How does an antibody grip a surface where exposed aromatic and aliphatic side chains lie among lysines and threonines? The nonpolar groups need cover from water, while polar groups that lose water need new partners. A helical stretch and its neighboring loops and strand pose this problem in our target, a PBP domain-containing protein from a Chitinophagaceae bacterium.

Target: MKNFLLPILFLLSITVYSQNSELTVIGNKKGVPAQLSTSNLKSIFMGNQPKWSDGSKVIIAMMKFTTDGGKNTCSKLYQKSTTDVTKHWLTVSMKGVIDAPVFFNTAAELQNFVANTAGAIGVFDGTVTASTAKTVLIDGKTSF

Starting antibody Fv: VH: QVQLQESGPGLVKPSQTLSLTCSFSGFSFDEFLAFIGWIRQPSGKGLEWLAYIYAEDYKNYNPSLKSRLTISKDTSKNQVSLKITSVTAADTAVYFCARGLRFNADYWGQGTLVTVSS VL: DIQMTQSTSSLSASVGDRVTITCRASQRIGKTLAWYQQKPGKAVKLLIYYASKLQSGVPSRFSGSGSGTDYTLTISSLQQEDFATYFCQQSYDNPWTFGQGTKLEIK

The two are predicted to dock like this:
Amino acid sequence: MKNFLLPILFLLSITVYSQNSELTVIGNKKGVPAQLSTSNLKSIFMGNQPKWSDGSKVIIAMMKFTTDGGKNTCSKLYQKSTTDVTKHWLTVSMKGVIDAPVFFNTAAELQNFVANTAGAIGVFDGTVTASTAKTVLIDGKTSF
Amino acid sequence: QVQLQESGPGLVKPSQTLSLTCSFSGFSFDEFLAFIGWIRQPSGKGLEWLAYIYAEDYKNYNPSLKSRLTISKDTSKNQVSLKITSVTAADTAVYFCARGLRFNADYWGQGTLVTVSS
Amino acid sequence: DIQMTQSTSSLSASVGDRVTITCRASQRIGKTLAWYQQKPGKAVKLLIYYASKLQSGVPSRFSGSGSGTDYTLTISSLQQEDFATYFCQQSYDNPWTFGQGTKLEIK
């Protein structure tokens, strides 16, 4: 009896530990839509859309790849390793059409940047604390 | 002020390992797609990229030399190091370190001469 | 490897001249081309990146142009301090490669 409970608790612990990957999308009130599909979000974060519909510049904000939020963004949004996301942005930068993402050590810094930068959209793990930015719904959800 | 300074042994015997260190200051090596790399120039000859390393720990080596090269960084010491194994007279050159963003090396050190001789 | 060819190894000119240095890539490189200046005893200096963008602090008499495989560096009015060796470099593919250099000498 105790041996069967121990493996179950261990699996639940591993599962909880592995599920620290829920991500929140935040956008500046200027340019950024209130809602996106998962595929549209990925396309934007791949650098495929340089401007919003109002003509404002898309500015991508991300957590540094040394953080859990940055690693989760690479695996969950890009479905790529941090090295492969780096290579992707080197390739995109050769075209000269869109700037590479701006990177932050903390979710608070990222949210403050997005709140104060027209056209900025950001992805992070954690709670929205910036009152002047908006949560962007992804497939109708506040996280993904 | 951006500063890069190469240090190396000056003289190395054939078949030994050449170790070079680039010490840097005055810029952040944590900016996305920032890199530091190594270029060499034999006397009276052109420039040749050897290796470069991004802040994200993505490394590139010149394929013709890859089996002999190891690049590494120590961000706590503000250093990037290069090792070249099994050196020959063909490895005699001035060795530069340089830093850049994405794919342009915008600051170079003064270079350090390494001579491979018996 | 992408080969970069600077067909002129040495060029003589006078102060005030307009000078053009050419560079050809063995394949298309998407304007991922830079120009560097090297003087004896001095650190190599980036002049132009992305084929035509002027690096901060570089005098406006320097300009770059080109696309595809053919690129040029132009000095609109040569100054005494511009006598140096000039290298083009592609960063389209690994390994990044330089041209052989063009030495600009005073006539």

All structures and binding changes here are computed, not measured, and reflect how a structure prediction model rates each variant's interface. H: and L: mark the binder's heavy and light chains, and target residues have no prefix. Numbering is sequential along each chain rather than by an antibody scheme. Each mutant is made from, and compared with, the parent, the best design so far.

## Mutant 1

What does H:R102K, an exchange of positive side chains in CDR-H3, do to binding?

Prediction: The modelled interface improves. Lysine rests against S93 as arginine does, and elsewhere H:E56 gains contact with F65. The smaller charged tip may be easier to accommodate, though the local contacts show no clear cause. This mutant becomes the parent.

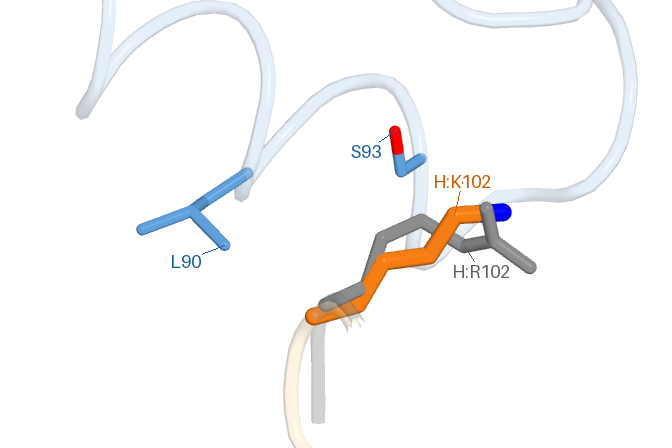
H:R102K beside L90 and S93, with the old side chain gray, the new one orange and target residues blue. These views use one predicted model apiece and draw its polar contacts as dashes; some don't hold up in repeat predictions, and the text doesn't count them.

## Mutant 2

How does H:S28L + L:T32N, changing CDR-H1 and CDR-L1 together, fare?

Prediction: Predicted affinity increases. Neither residue at H:28 touches the target consistently. L:N32 keeps threonine's contact with M94 and adds a hydrogen bond to its backbone. Meanwhile H:F103 reaches L90, and T86 trades H:Y58 for H:L33. The longer amide's hydrogen bond is a plausible contributor, but neither mutation is tested alone. Both carry forward.

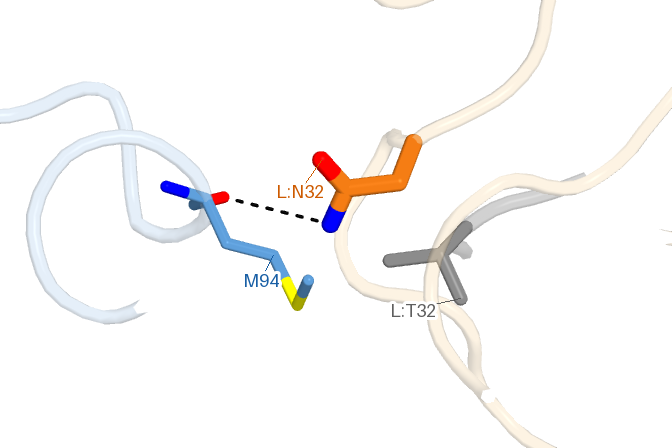
L:T32N next to the target's M94.

## Mutant 3

H:F32Y adds a hydroxyl to a CDR-H1 ring. What follows?

Prediction: Predicted affinity is much lower. Phenylalanine nestles among F65, T86, W89, A100, P101 and F103 of the target, whereas tyrosine loses T86 and P101. This largely nonpolar patch probably has neither room nor a partner for the hydroxyl. The parent stays.

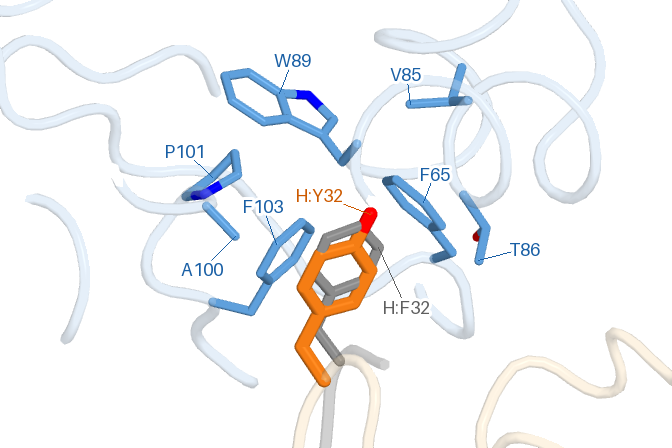
H:F32Y among the target's F65, T86, W89, A100, P101 and F103.

## Mutant 4

What happens when H:E56R reverses a charge in CDR-H2?

Prediction: The mutation is predicted to weaken binding. Glutamate lies against F65 and T86, but arginine retains only F65. Besides losing that contact, a positive side chain may be less welcome at a site bearing several lysines. Glutamate is kept.

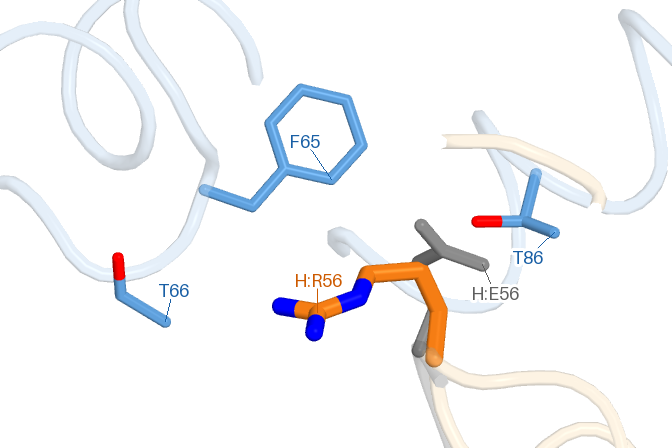
H:E56R near F65, T66 and T86.

## Mutant 5

What is the effect of H:L33P in CDR-H1?

Prediction: The modelled interface deteriorates sharply. Leucine covers T86, W89 and L90 along one face of the helix. With proline, the model cannot place the binder reliably, so new contacts are unknown. Proline presumably lacks the reach to replace leucine and may also distort the loop. Leucine remains.

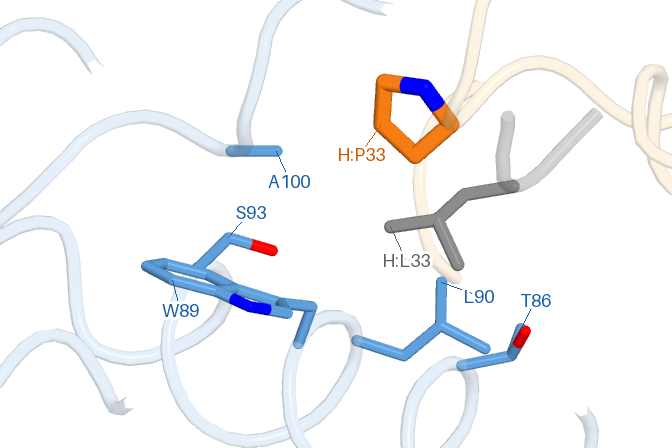
H:L33P with T86, W89, L90, S93 and A100.

## Mutant 6

How does CDR-H3 respond to H:K102N + H:F103L?

Prediction: The pair is predicted to be very harmful. In the parent, H:K102 only grazes L90, S93 and A100, while H:F103 sits firmly on L90, S93 and M94. The mutant yields no trustworthy arrangement of the complex. Losing the broad ring, the long lysine or both could be responsible, and neither mutation is retained.

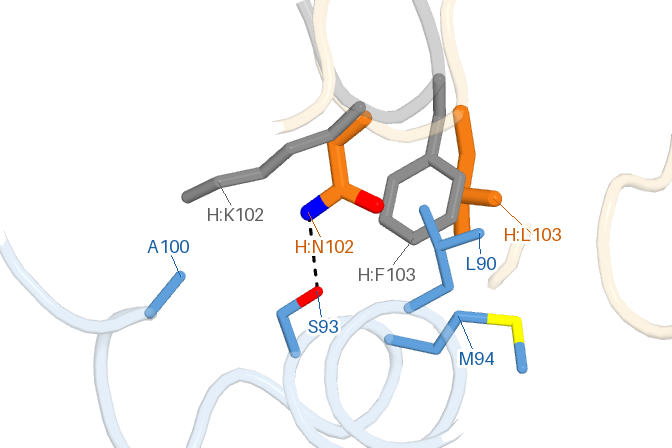
H:K102N + H:F103L beside L90, S93, M94 and A100.

## Mutant 7

H:Y58D puts a small acid in place of a CDR-H2 aromatic. Which does the model prefer?

Prediction: Predicted affinity decreases greatly with aspartate. Tyrosine spans T83, K87 and L90, but aspartate merely brushes the latter two. The contacts of H:L33 with T86 and of L:N32 with M94 also loosen. A negative charge near K87 apparently cannot replace the ring's surface, so tyrosine stays.

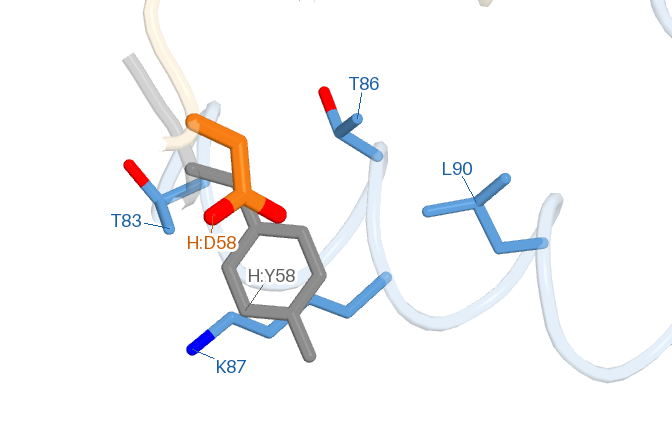
H:Y58D facing T83, T86, K87 and L90.

## Mutant 8

What if H:F32G removes a CDR-H1 side chain altogether?

Prediction: This is predicted to weaken binding severely. Phenylalanine's broad footprint shrinks to glancing contact with the target's T86 and F103. H:E56 exchanges its T86 contact for a hydrogen bond to T82, and H:K102 settles on L90, without making up the loss. Glycine likely leaves the patch uncovered and the loop too flexible. The parent is unchanged.

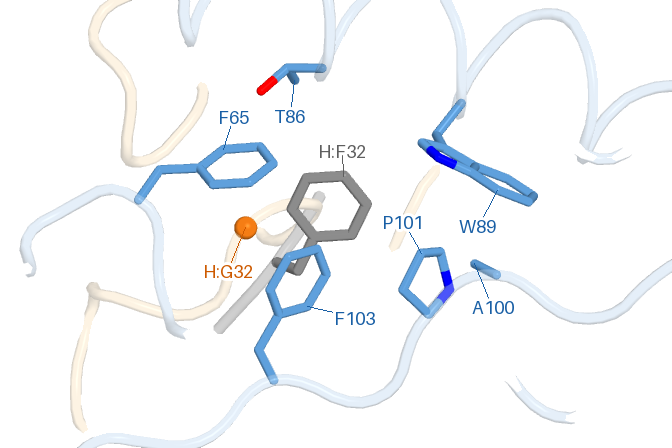
H:F32G with the target's F65, T86, W89 and F103.

## Mutant 9

Where does H:L33H, an imidazole for an aliphatic branch in CDR-H1, leave the design?

Prediction: Predicted affinity is far lower. As with proline, no dependable binding geometry emerges. Together the two mutants suggest that the surface formed by T86, W89 and L90 needs a partner that is both nonpolar and shaped like leucine, which is retained.

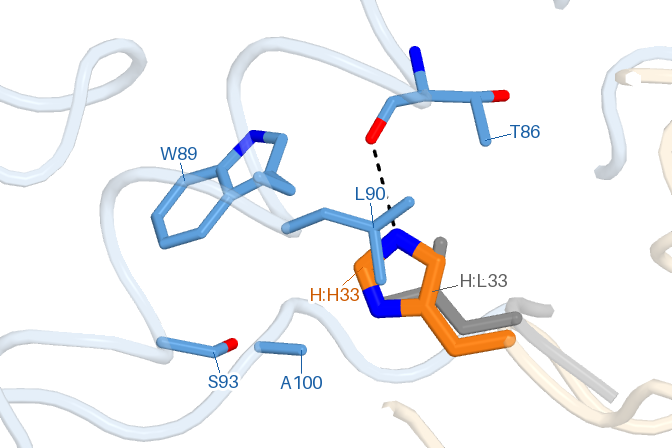
H:L33H alongside T86, W89 and L90.

## Mutant 10

What comes of H:K102N + L:Y92W, in CDR-H3 and CDR-L3?

Prediction: The modelled interface deteriorates markedly. Asparagine skims L90 and S93 but loses lysine's faint touch on A100. Tryptophan meets M94 as tyrosine does, although L:N32 no longer rests against that methionine. These small shifts hardly explain the drop. H:K102N is a suspect, shared with mutant 6, but it is never isolated. Both mutations are dropped.

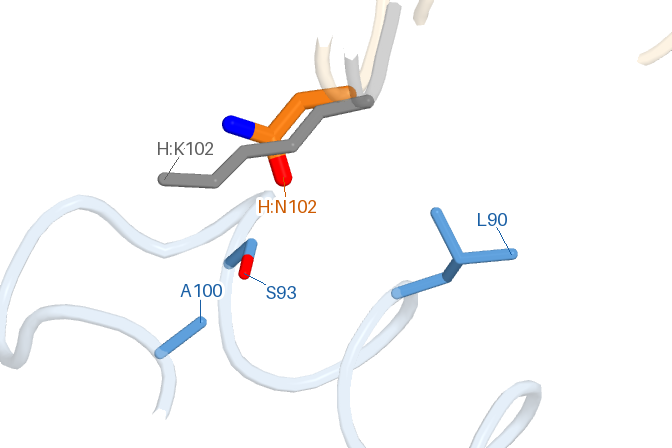
H:K102N near L90, S93 and A100.

## Mutant 11

How does proline perform in CDR-H1 as H:F32P?

Prediction: It is predicted to strengthen binding greatly. Proline keeps only the target's F65 and F103 from phenylalanine's footprint, but H:E31 now forms a salt bridge with K64. H:E56 leaves T86 to lie against T82 and hydrogen bond to it.

Glycine also permits that hydrogen bond, so it is unlikely to explain the gain alone. More plausibly, proline's constrained backbone presents H:E31 to K64 while its ring preserves some nonpolar contact. This mutant is the new parent.

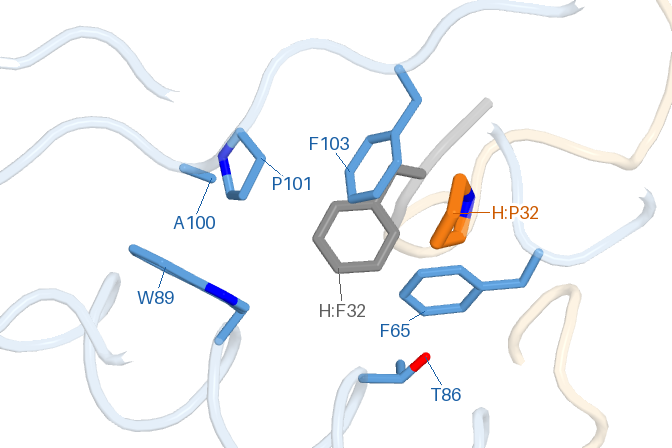
H:F32P amid the target's F65, T86, W89, A100, P101 and F103.

## Mutant 12

Does the positive charge of L:Y92R in CDR-L3 make a difference?

Prediction: Predicted affinity is about the same. Tyrosine leans on M94, whereas arginine scarcely reaches it, and L:Y50 loses its hydrogen bond to the K95 backbone. These interactions seem to contribute little on balance. The parent keeps tyrosine.

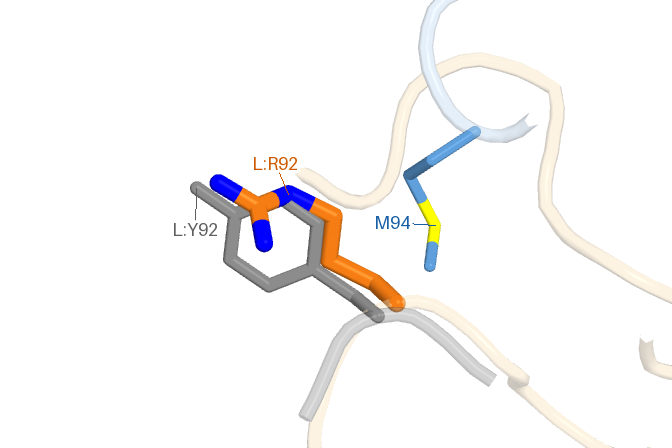
L:Y92R beside M94.

## Mutant 13

What does H:P32I do by bringing a branched side chain into CDR-H1?

Prediction: Predicted affinity decreases steeply. Isoleucine touches the same target residues, F65 and F103. However, the salt bridge from H:E31 to K64 disappears and H:L33 loses T86 and W89, though H:Y58 regains T83. This supports the inference that proline acts through loop shape, positioning its neighbors. Proline stays.

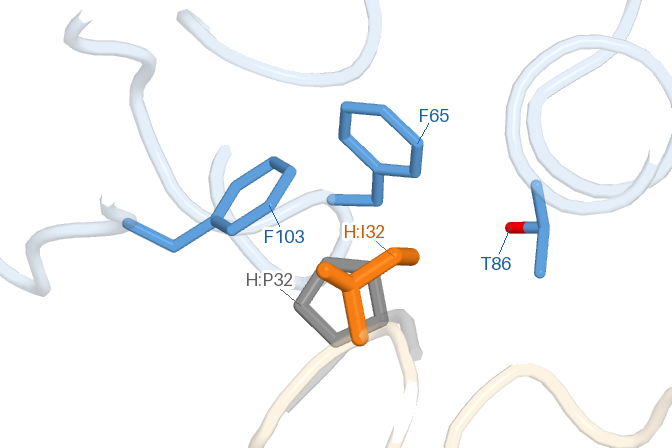
H:P32I with the target's F65, T86 and F103.

## Mutant 14

H:F103Y adds a hydroxyl to a CDR-H3 ring. How is it received?

Prediction: The mutation is predicted to be harmless, with no clear gain. The ring still covers L90, S93 and M94, and tyrosine adds hydrogen bonds to the backbone of L90 and M94. These may only repay the cost of taking the hydroxyl out of water. Phenylalanine is kept.

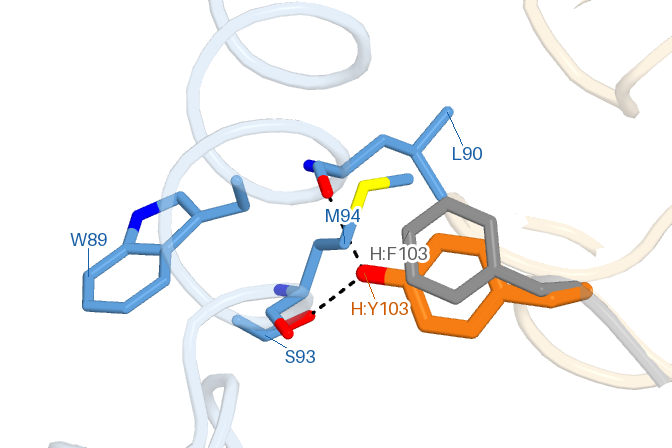
H:F103Y against W89, L90, S93 and M94.

## Mutant 15

What is the effect of the methyl group that L:G30A adds to CDR-L1?

Prediction: The modelled interface is essentially unchanged. Glycine and alanine both make only marginal contact with M94, so the methyl probably finds little to cover or collide with. The mutation is not carried forward.

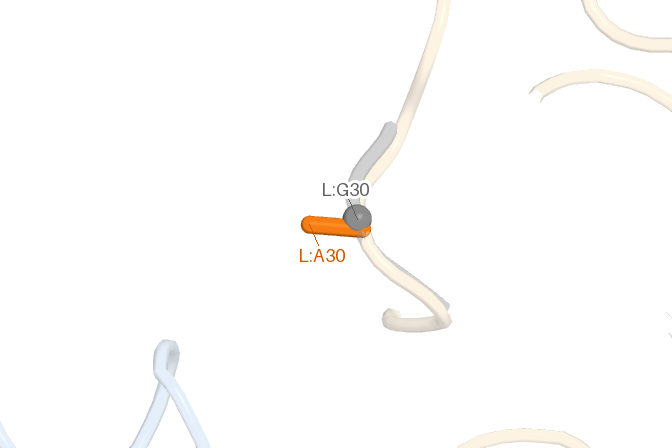
L:G30A, with no target residue close enough to draw.

## Mutant 16

How does H:P32F + H:F103H, restoring phenylalanine in CDR-H1 and placing histidine in CDR-H3, compare with the parent?

Prediction: The pair is predicted to be strongly harmful. H:F32 recovers its wide footprint, but H:E31 loses its salt bridge to K64, H:D30 no longer lies against that lysine, and H:E56 gives up F65 while regaining T86. H:H103 contacts L90 and M94 and hydrogen bonds to S93 and the L90 backbone. Undoing the proline could account for the decline, given mutant 11, so histidine's own effect is unresolved. The parent stands.

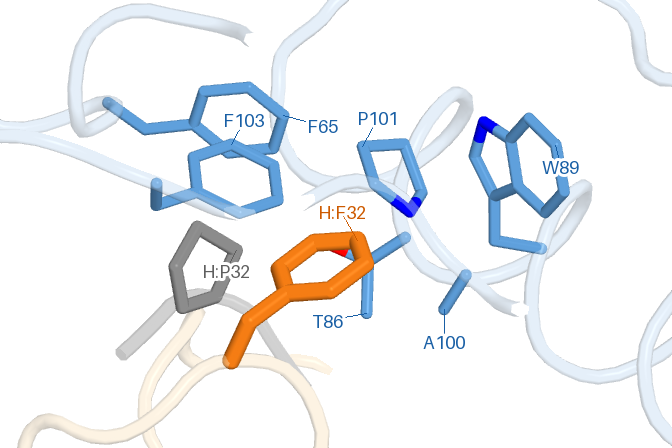
H:P32F among the target's F65, T86, W89, A100, P101 and F103.

## What the target wants

The best design is mutant 11, which carries H:S28L + H:F32P + H:R102K + L:T32N. Its interface is confidently modelled, and its predicted affinity is far higher than the starting design's.

Final Fv: VH: QVQLQESGPGLVKPSQTLSLTCSFSGFLFDEPLAFIGWIRQPSGKGLEWLAYIYAEDYKNYNPSLKSRLTISKDTSKNQVSLKITSVTAADTAVYFCARGLKFNADYWGQGTLVTVSS VL: DIQMTQSTSSLSASVGDRVTITCRASQRIGKNLAWYQQKPGKAVKLLIYYASKLQSGVPSRFSGSGSGTDYTLTISSLQQEDFATYFCQQSYDNPWTFGQGTKLEIK

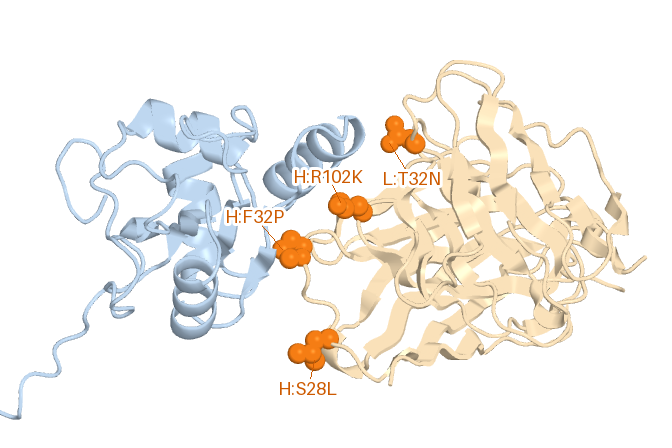
The whole final complex, with the target pale blue, the binder pale orange and side chains that differ from the start as orange spheres.

The predictions favor nonpolar cover for the helix around L90: leucine at H:33 over T86, W89 and L90, tyrosine at H:58 over K87 and L90, and phenylalanine or tyrosine at H:103 over L90, S93 and M94. H:Y54 also meets L90 but is untested, and at H:102 lysine is preferred to arginine. At H:32 they favor proline against the target's F65 and F103, apparently because loop shape matters more there than a broad footprint.

Around this core, the favored design offers polar partners: H:D30 and H:E31 for K64, H:E56 for T82, and L:N32, introduced only alongside H:S28L, for the M94 backbone. L:30 tolerates alanine and L:92 arginine.

The predictions argue against tyrosine, glycine or isoleucine at H:32, proline or histidine at H:33, arginine at H:56 and aspartate at H:58. Asparagine at H:102 also deserves caution, although that evidence comes only from paired mutations.